A tryptophan on a helix of the polyketide cyclase from Actinomycetes is the landmark of this site, with small helical side chains around it and the edge of a β-sheet alongside. The binder is an 87-residue minibinder. All structures and binding outcomes described here come from computation, not measurement.

Target sequence: MAASMVRFESRTVIRRPASEVFERLADLPGYRQWMHRDGVFAGTELTSLPPIRAGTTYVDRTRMGRFVGEVTEHVPATRIAFSETLTWFGRPLTQARPSYVLEADGDSTVVHHVAEAELYGPMRLLKPAAAWMSTRERTHTLASLKRSLEGE

Starting binder: MEDVTIDLRSSGSFVITQRYDGDESIMRLPADADIETTAEIEKANVILAYKFELGPGIKVEDLPGGTFIIRRASGEPVSRVTIREVE

The predicted pose of the binder on its target:
């Protein structure tokens, strides 16, 4: 068995326009300014030239290693999606496809966050722990996003 | 503090429901025939993950009903986790 699929989903309401929420989510190098520090994420760096768009490439630095990723969808004020892979010693351990779908609700935005991931090889043995850490990381990320936007 | 429920199904799949800051999130894991899962194994996995994230000095306080609290070395509560074996 080569892969296991897991799926995360969450929802929050942010009292800011969808364009502002989108711009914060699309500003990958800026993530370290607002991201929750009580987790494994350290920062994101672009590996392609600006502007940020579909096809933009990046590296997320985490305590698990580096996730090498690409922006797969970039629809202003509406949707942003990614595909990213963690590799150890040349072996892919997980590929994740997080996305954010934004729905304007008056002066607020409903944010739907979904992430699907495939787990490979030895990561399958750590699947429950990895899934738990991912659940916590994504939940706190969404909460931090909301706080950062609503606190400005 | 976050509240987490892990529902283990007899098939080997499970669902993590996390409640934090007024919102709910859900992680769904399919069954994997190569991996044994029980409440005891999942508790160990959760504790391992917390030690990785927060450091080896975390404290675990056991409560009835398959529930435990994860605390920082300082004693500050971080999460209340309940693991249930369900149909």

The binder's third strand pairs with the target's sheet at R7 and E9. Its second strand lies along the target helix bearing the tryptophan, W132, and its first helix covers that ring and reaches the target loops around V40 and R63. Each mutant is made from the incumbent, the best design so far, and compared with it. Mutated residues are always the binder's, and the partners they touch are the target's.

I26H/F52E changes a third-strand isoleucine whose backbone pairs with E9 and a helical phenylalanine nestled among V40, R63, M64 and M133. The mutant ranks far lower and is dropped. It cannot be placed reliably on the target, so its contacts are unknown. A charge in that largely hydrophobic patch could be costly, but the histidine may share the blame.

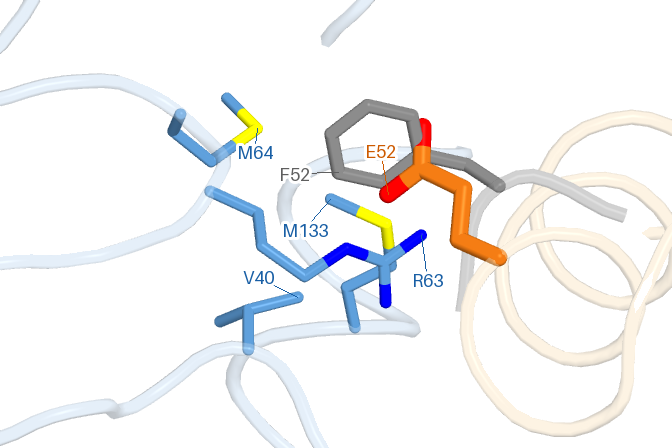
F52E overlaid on the earlier pose, with the old side chain gray, the new one orange, and target V40, R63, M64 and M133 blue. Here and below, any dashes link polar atoms that lie close in one sampled model; some don't hold up in repeat predictions, and the text doesn't count them.

M27A/I35V shortens a methionine that bridges the target's strand (V6, R7, F8) and helix (A131, T135), along with a loop isoleucine resting on R124 and L125. This is predicted to diminish binding, and the incumbent stays. Alanine reaches only T135 and valine only L125, so the likely cost is packing surrendered with nothing in return.

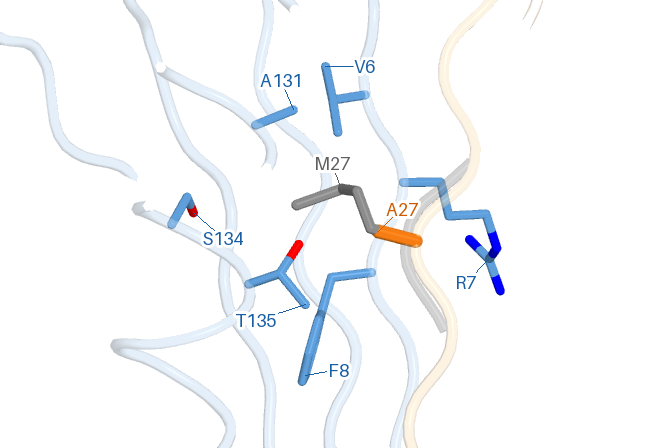
M27A among target V6, R7, F8, A131 and T135.

D23N/L29A alters both ends of the third strand, where D23 hydrogen-bonds to T12 and L29 lies against V6, K127 and A131. The result is a predicted gain, and this becomes the incumbent. Asparagine keeps the T12 bond without the charge. Alanine only grazes the target, but binder F14 now meets K127 and A131, suggesting that a smaller residue lets its neighbors settle closer. Neither mutation can be credited alone.

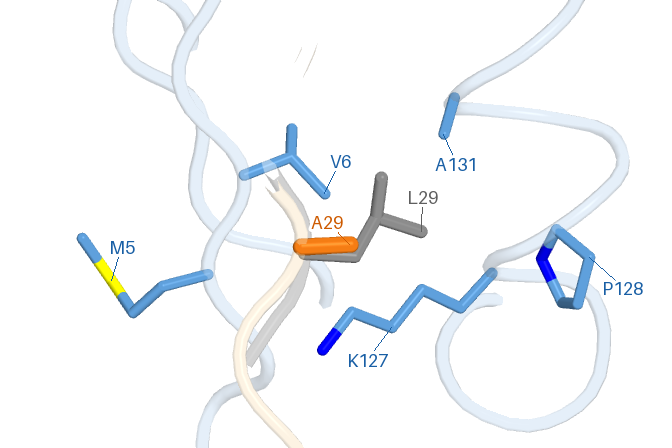
L29A beside target M5, V6, K127 and A131.

I26K/E53K puts lysines at the position paired with E9 and at a helical glutamate that touches M133 and forms a salt bridge with R136, close to E137. It is computed to be strongly unfavorable and is not kept. The strand pairing survives, and K53 finds a salt bridge with E137, but it also sits beside the positive R136. That repulsion may contribute, as may a lysine at 26.

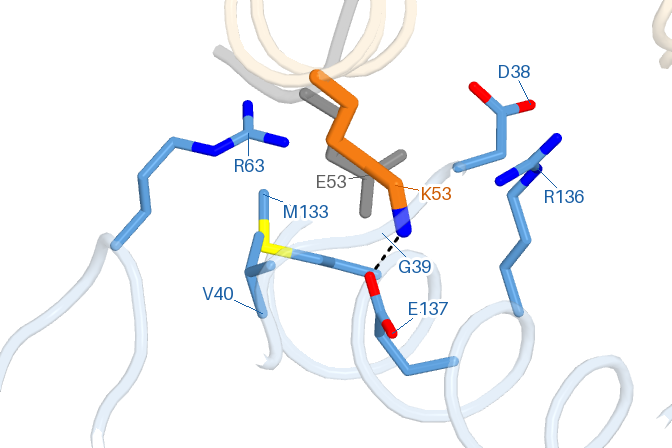
E53K near target R63, M133, R136 and E137.

M27W/R72Y replaces the bridging methionine and a loop arginine that forms a salt bridge with D38. The mutant is far inferior by the score and is discarded. Tryptophan keeps the contacts with the target strand and A131 but loses S134 and T135, while tyrosine offers D38 only a hydrogen bond. A rigid ring may fit poorly between strand and helix, or the lost charge pair may matter.

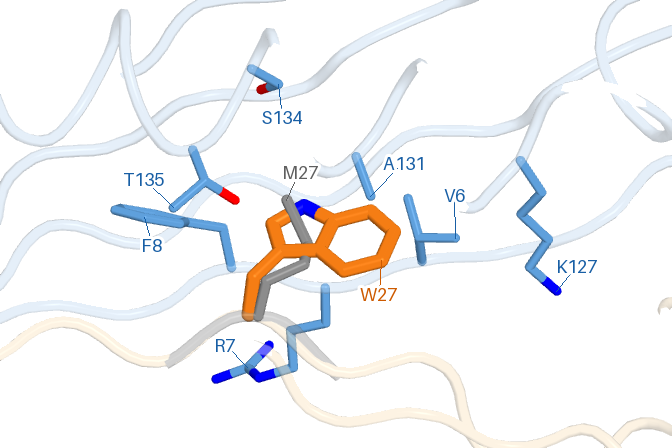
M27W with target V6, F8, A131, S134 and T135.

E42I/E53V removes two glutamates from the binder's helix, one lying on P128, the other on M133 near R136 and E137. It is predicted to boost binding, and both mutations are carried forward. I42 still covers P128, and V53 touches G39 and M133 while keeping the backbone hydrogen bond to R63. Nonpolar side chains probably suit these surfaces better, and relief from E137's like charge may offset the lost R136 salt bridge.

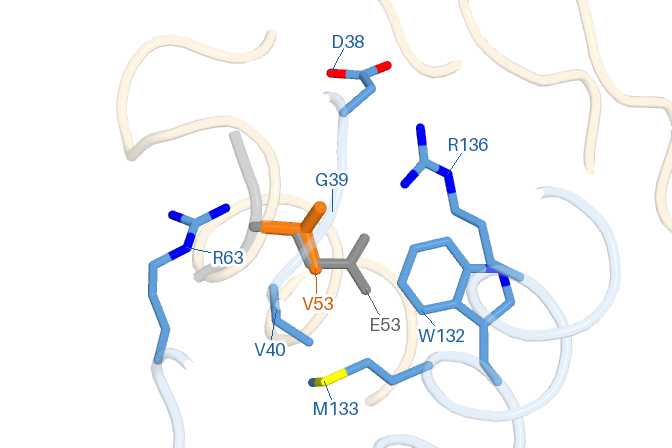
E53V among target G39, R63, M133 and R136.

E2D/I16M changes a first-strand glutamate that engages R136 and H140, and a second-strand isoleucine on A131 and W132. The ranking hardly moves, so the incumbent stands. Aspartate preserves the salt bridge and hydrogen bond, and methionine covers the same residues as isoleucine, so both look like even exchanges.

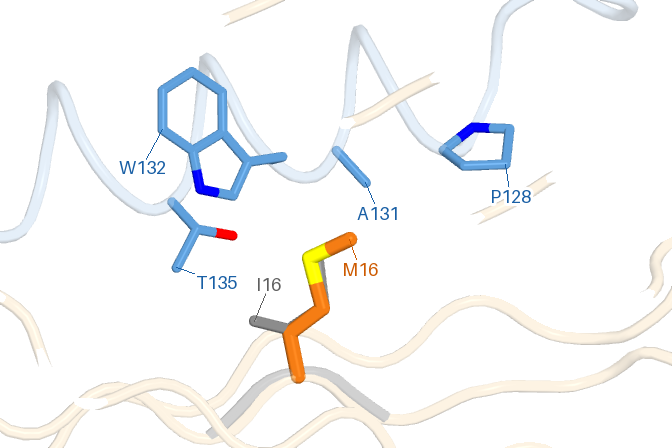
I16M against target A131 and W132.

Q18L/A29T replaces a second-strand glutamine that touches T135 and hydrogen-bonds to T139, plus the alanine skimming M5, V6 and K127. It is computed to be neutral and is left behind. Leucine trades the hydrogen bond for contact with W132, and threonine rests on V6 and K127. Small losses elsewhere may cancel the added packing.

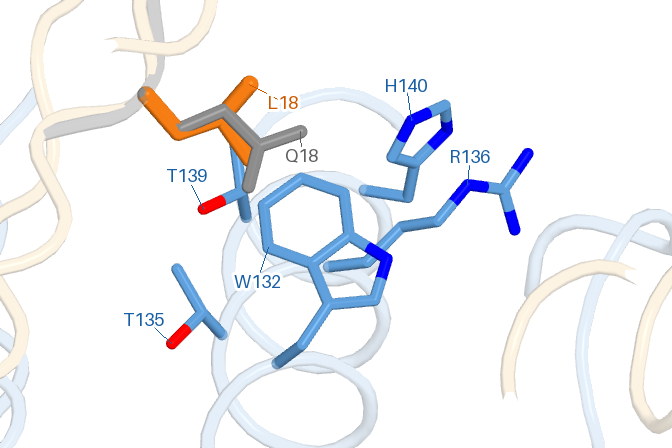
Q18L beside target W132, T135 and T139.

M27T/R28I changes the bridging methionine and its neighbor, which pairs with the R7 backbone and forms a salt bridge with E9. There is no clear predicted gain or loss, and the incumbent holds. Isoleucine keeps the backbone pairing without the salt bridge. Threonine gives up methionine's packing but hydrogen-bonds to T135, a possible compensation that alanine could not offer.

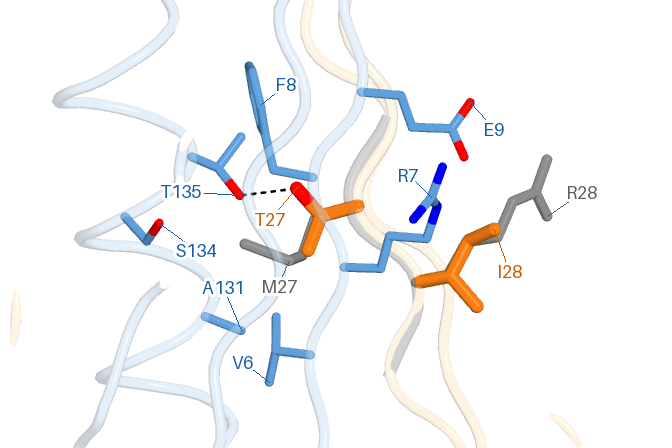
M27T and R28I with target R7, F8, E9 and T135.

Y50H/F52A alters two aromatics on the binder's helix: the tyrosine, now hydrogen-bonded to W132, and the phenylalanine in the patch around M64. The mutant ranks about level and is not adopted. Histidine stays against W132, while alanine scarcely reaches the patch. The contacts do not explain why so much packing is dispensable, but the result suggests that I26H/F52E suffers from more than a missing ring.

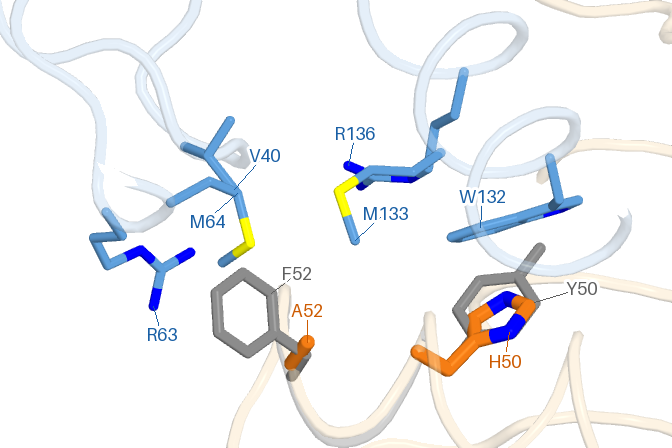
F52A and Y50H near target V40, R63, M64, W132 and M133.

N23I/Y50A replaces the asparagine bonded to T12 and the tyrosine bonded to W132. It is superior by the score and becomes the incumbent. Isoleucine loses the hydrogen bond but still touches T12 and reaches across to T139, L142 and A143, while alanine remains against W132. The new hydrophobic bridge from sheet to helix is the likeliest reason, although the mutations are not tested separately.

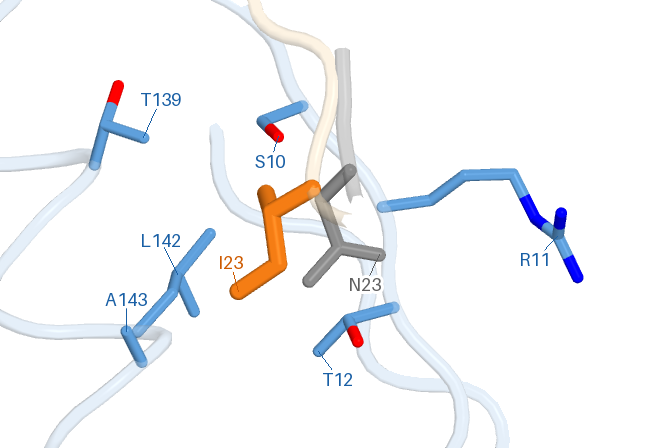
N23I among target T12, T139, L142 and A143.

D21Q/I26M changes a loop aspartate that touches A143 and forms a salt bridge with R147, and the isoleucine opposite E9. Predicted binding is essentially unchanged, and neither is kept. Glutamine hydrogen-bonds to R147, apparently an adequate substitute, and methionine maintains the backbone pairing.

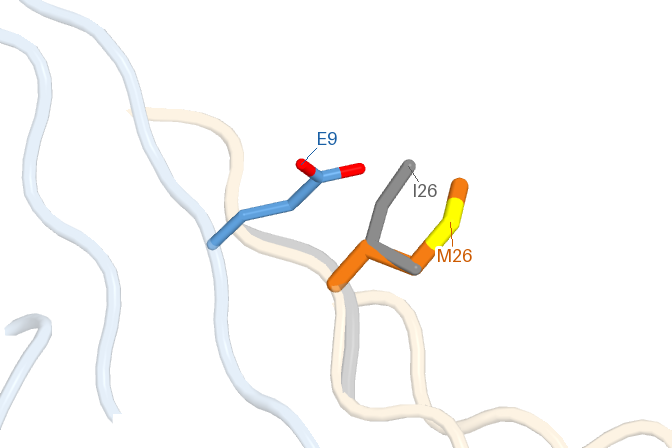
I26M opposite target E9.

D34N/V81D replaces a loop aspartate paired with R124 and a sixth-strand valine at the fringe of W132. The mutant roughly ties with the incumbent, which stays. Asparagine has no lasting contact with the target, whereas D81 hydrogen-bonds to W132, so one polar interaction may make up for the other.

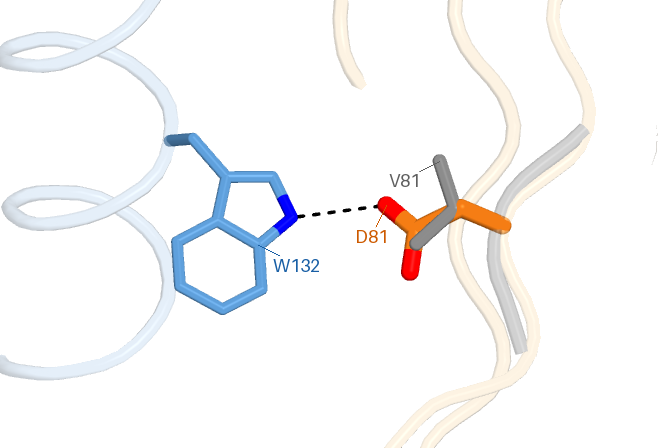
V81D beside target W132.

A31F/A49G enlarges a loop alanine that brushes K127 and strips the methyl from a helical alanine on A129 and W132. The pair is computed to make little difference and is set aside. Phenylalanine still only brushes K127, and glycine makes just glancing contact. Binder D32 regains a salt bridge with R124, perhaps balancing the lost packing.

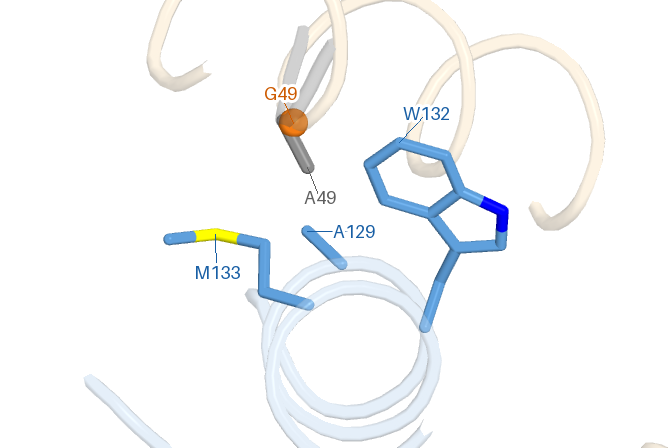
A49G facing target A129, W132 and M133.

I16L/P30I changes the isoleucine on A131 and W132, and the proline just past the third strand, whose backbone hydrogen-bonds to K127. The predicted loss is large, and the mutant is rejected. No dependable binding geometry emerges, so contacts cannot explain it. Since position 16 accepts methionine, I suspect the loop needs proline's rigidity, though leucine's different branching could also matter.

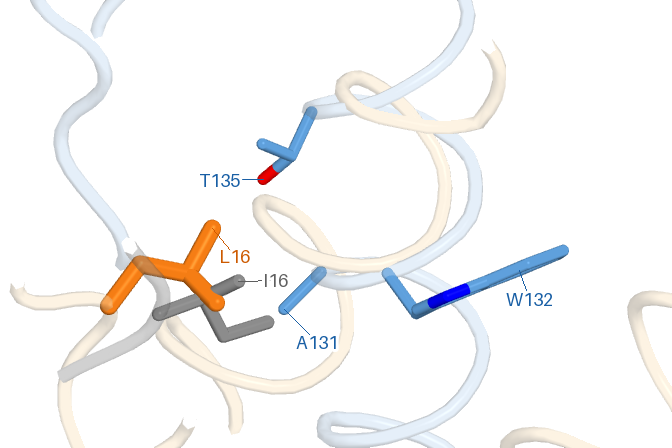
I16L overlaid on the earlier pose, with target A131, W132 and T135.

Y20F/N45Q alters a second-strand tyrosine lying across T139, H140 and A143, and a helical asparagine that touches P128 and bonds to the A129 backbone. It ranks about the same, leaving the incumbent in place. Phenylalanine covers the same residues, so the hydroxyl seems unnecessary. Glutamine additionally reaches L126 and the L125 backbone, without evident benefit.

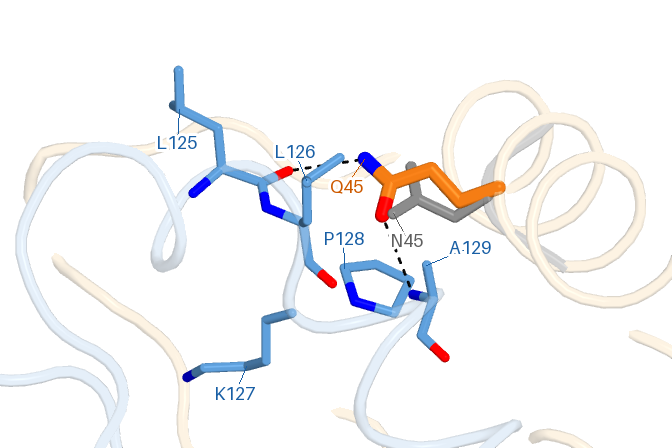
N45Q alongside target L125, L126, P128 and A129.

E2N/I35D neutralizes the glutamate at R136 and H140 and puts a charge in place of the isoleucine on R124 and L125. Predicted binding holds steady, and the mutant is not retained. Asparagine keeps only the H140 hydrogen bond. D35 forms a salt bridge with K127 as binder D34 loses its own with R124, so this basic stretch seems to accept a charge pair in place of packing.

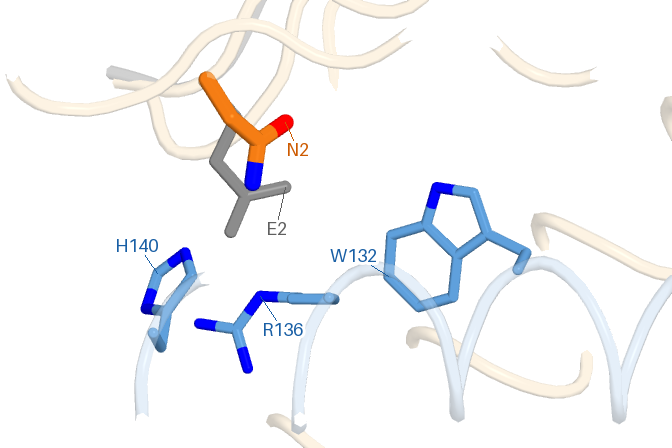
E2N near target W132, R136 and H140.

Y20L/N45R replaces the tyrosine over T139, H140 and A143 and the asparagine at P128 and A129. By the score it is neither superior nor inferior, and the incumbent remains. Leucine loses A143, while arginine adds L126 and shifts the hydrogen bond to the L125 backbone. Both positions appear to allow some variety of shape.

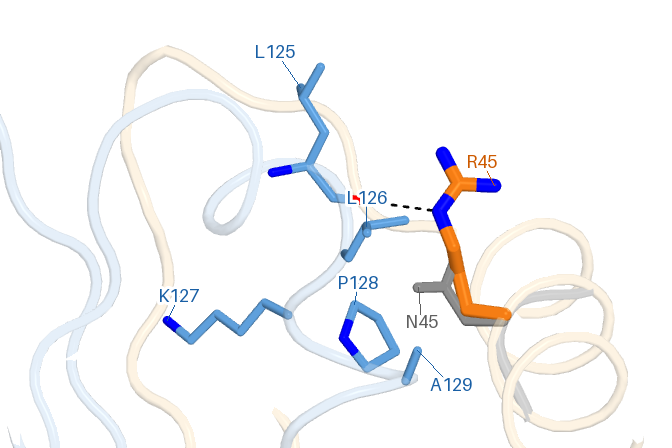
N45R alongside target L125, L126, P128 and A129.

Q18M/N45Q changes the glutamine on T135 and T139, together with that same asparagine at P128 and A129. The computed effect is negligible, and neither mutation is taken up. Methionine adds contact with R136, and Q45 again reaches L125 and L126. As before, extra contacts at these positions do not lift the ranking.

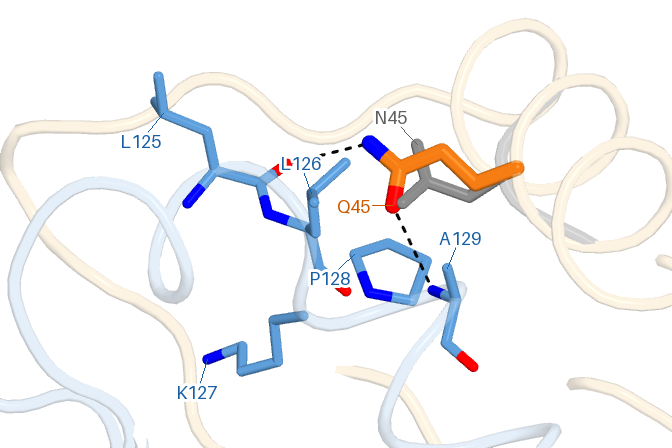
N45Q with target residues L125 through A129.

The best design overall carries D23I/L29A/E42I/Y50A/E53V and ranks far higher than the start.

Final binder: MEDVTIDLRSSGSFVITQRYDGIESIMRAPADADIETTAEIIKANVILAAKFVLGPGIKVEDLPGGTFIIRRASGEPVSRVTIREVE

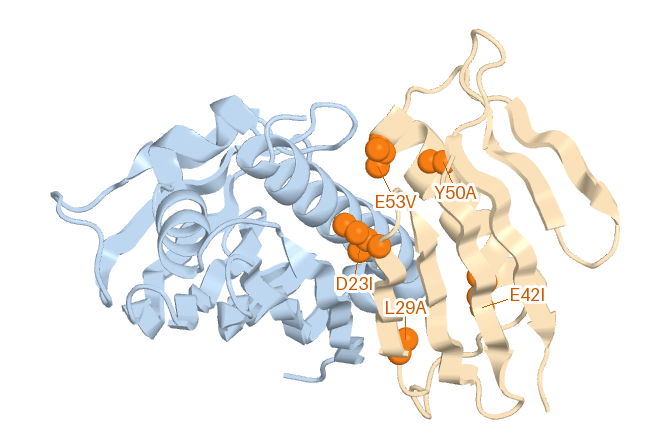
The final complex, with the target pale blue, the binder pale orange, and side chains that differ from the start as orange spheres.

The predictions favor a binder that extends the target's sheet, pairing the backbone at 26 and 28 with E9 and R7, while binder F14, I16, V46 and A49 cover the target helix from P128 to W132. They favor branched hydrophobic side chains at 23, between target T12 and L142, at 42 on P128, and at 53 on M133, together with small residues at 29 and 50. Each of these preferences comes from paired mutations. Position 27 does well with methionine's flexible packing or threonine's bond to T135, position 20 accepts an aromatic or leucine, and the polar contacts at 2, 21, 34 and 45 leave room for variation.

The predictions disfavor mutants with alanine or tryptophan at 27, histidine or lysine at 26, glutamate in the hydrophobic patch at 52, or lysine beside target R136 at 53, though in each case the accompanying mutation may share the cost. With the same caution, they favor keeping the binder's P30 and R72 and avoiding leucine at 16.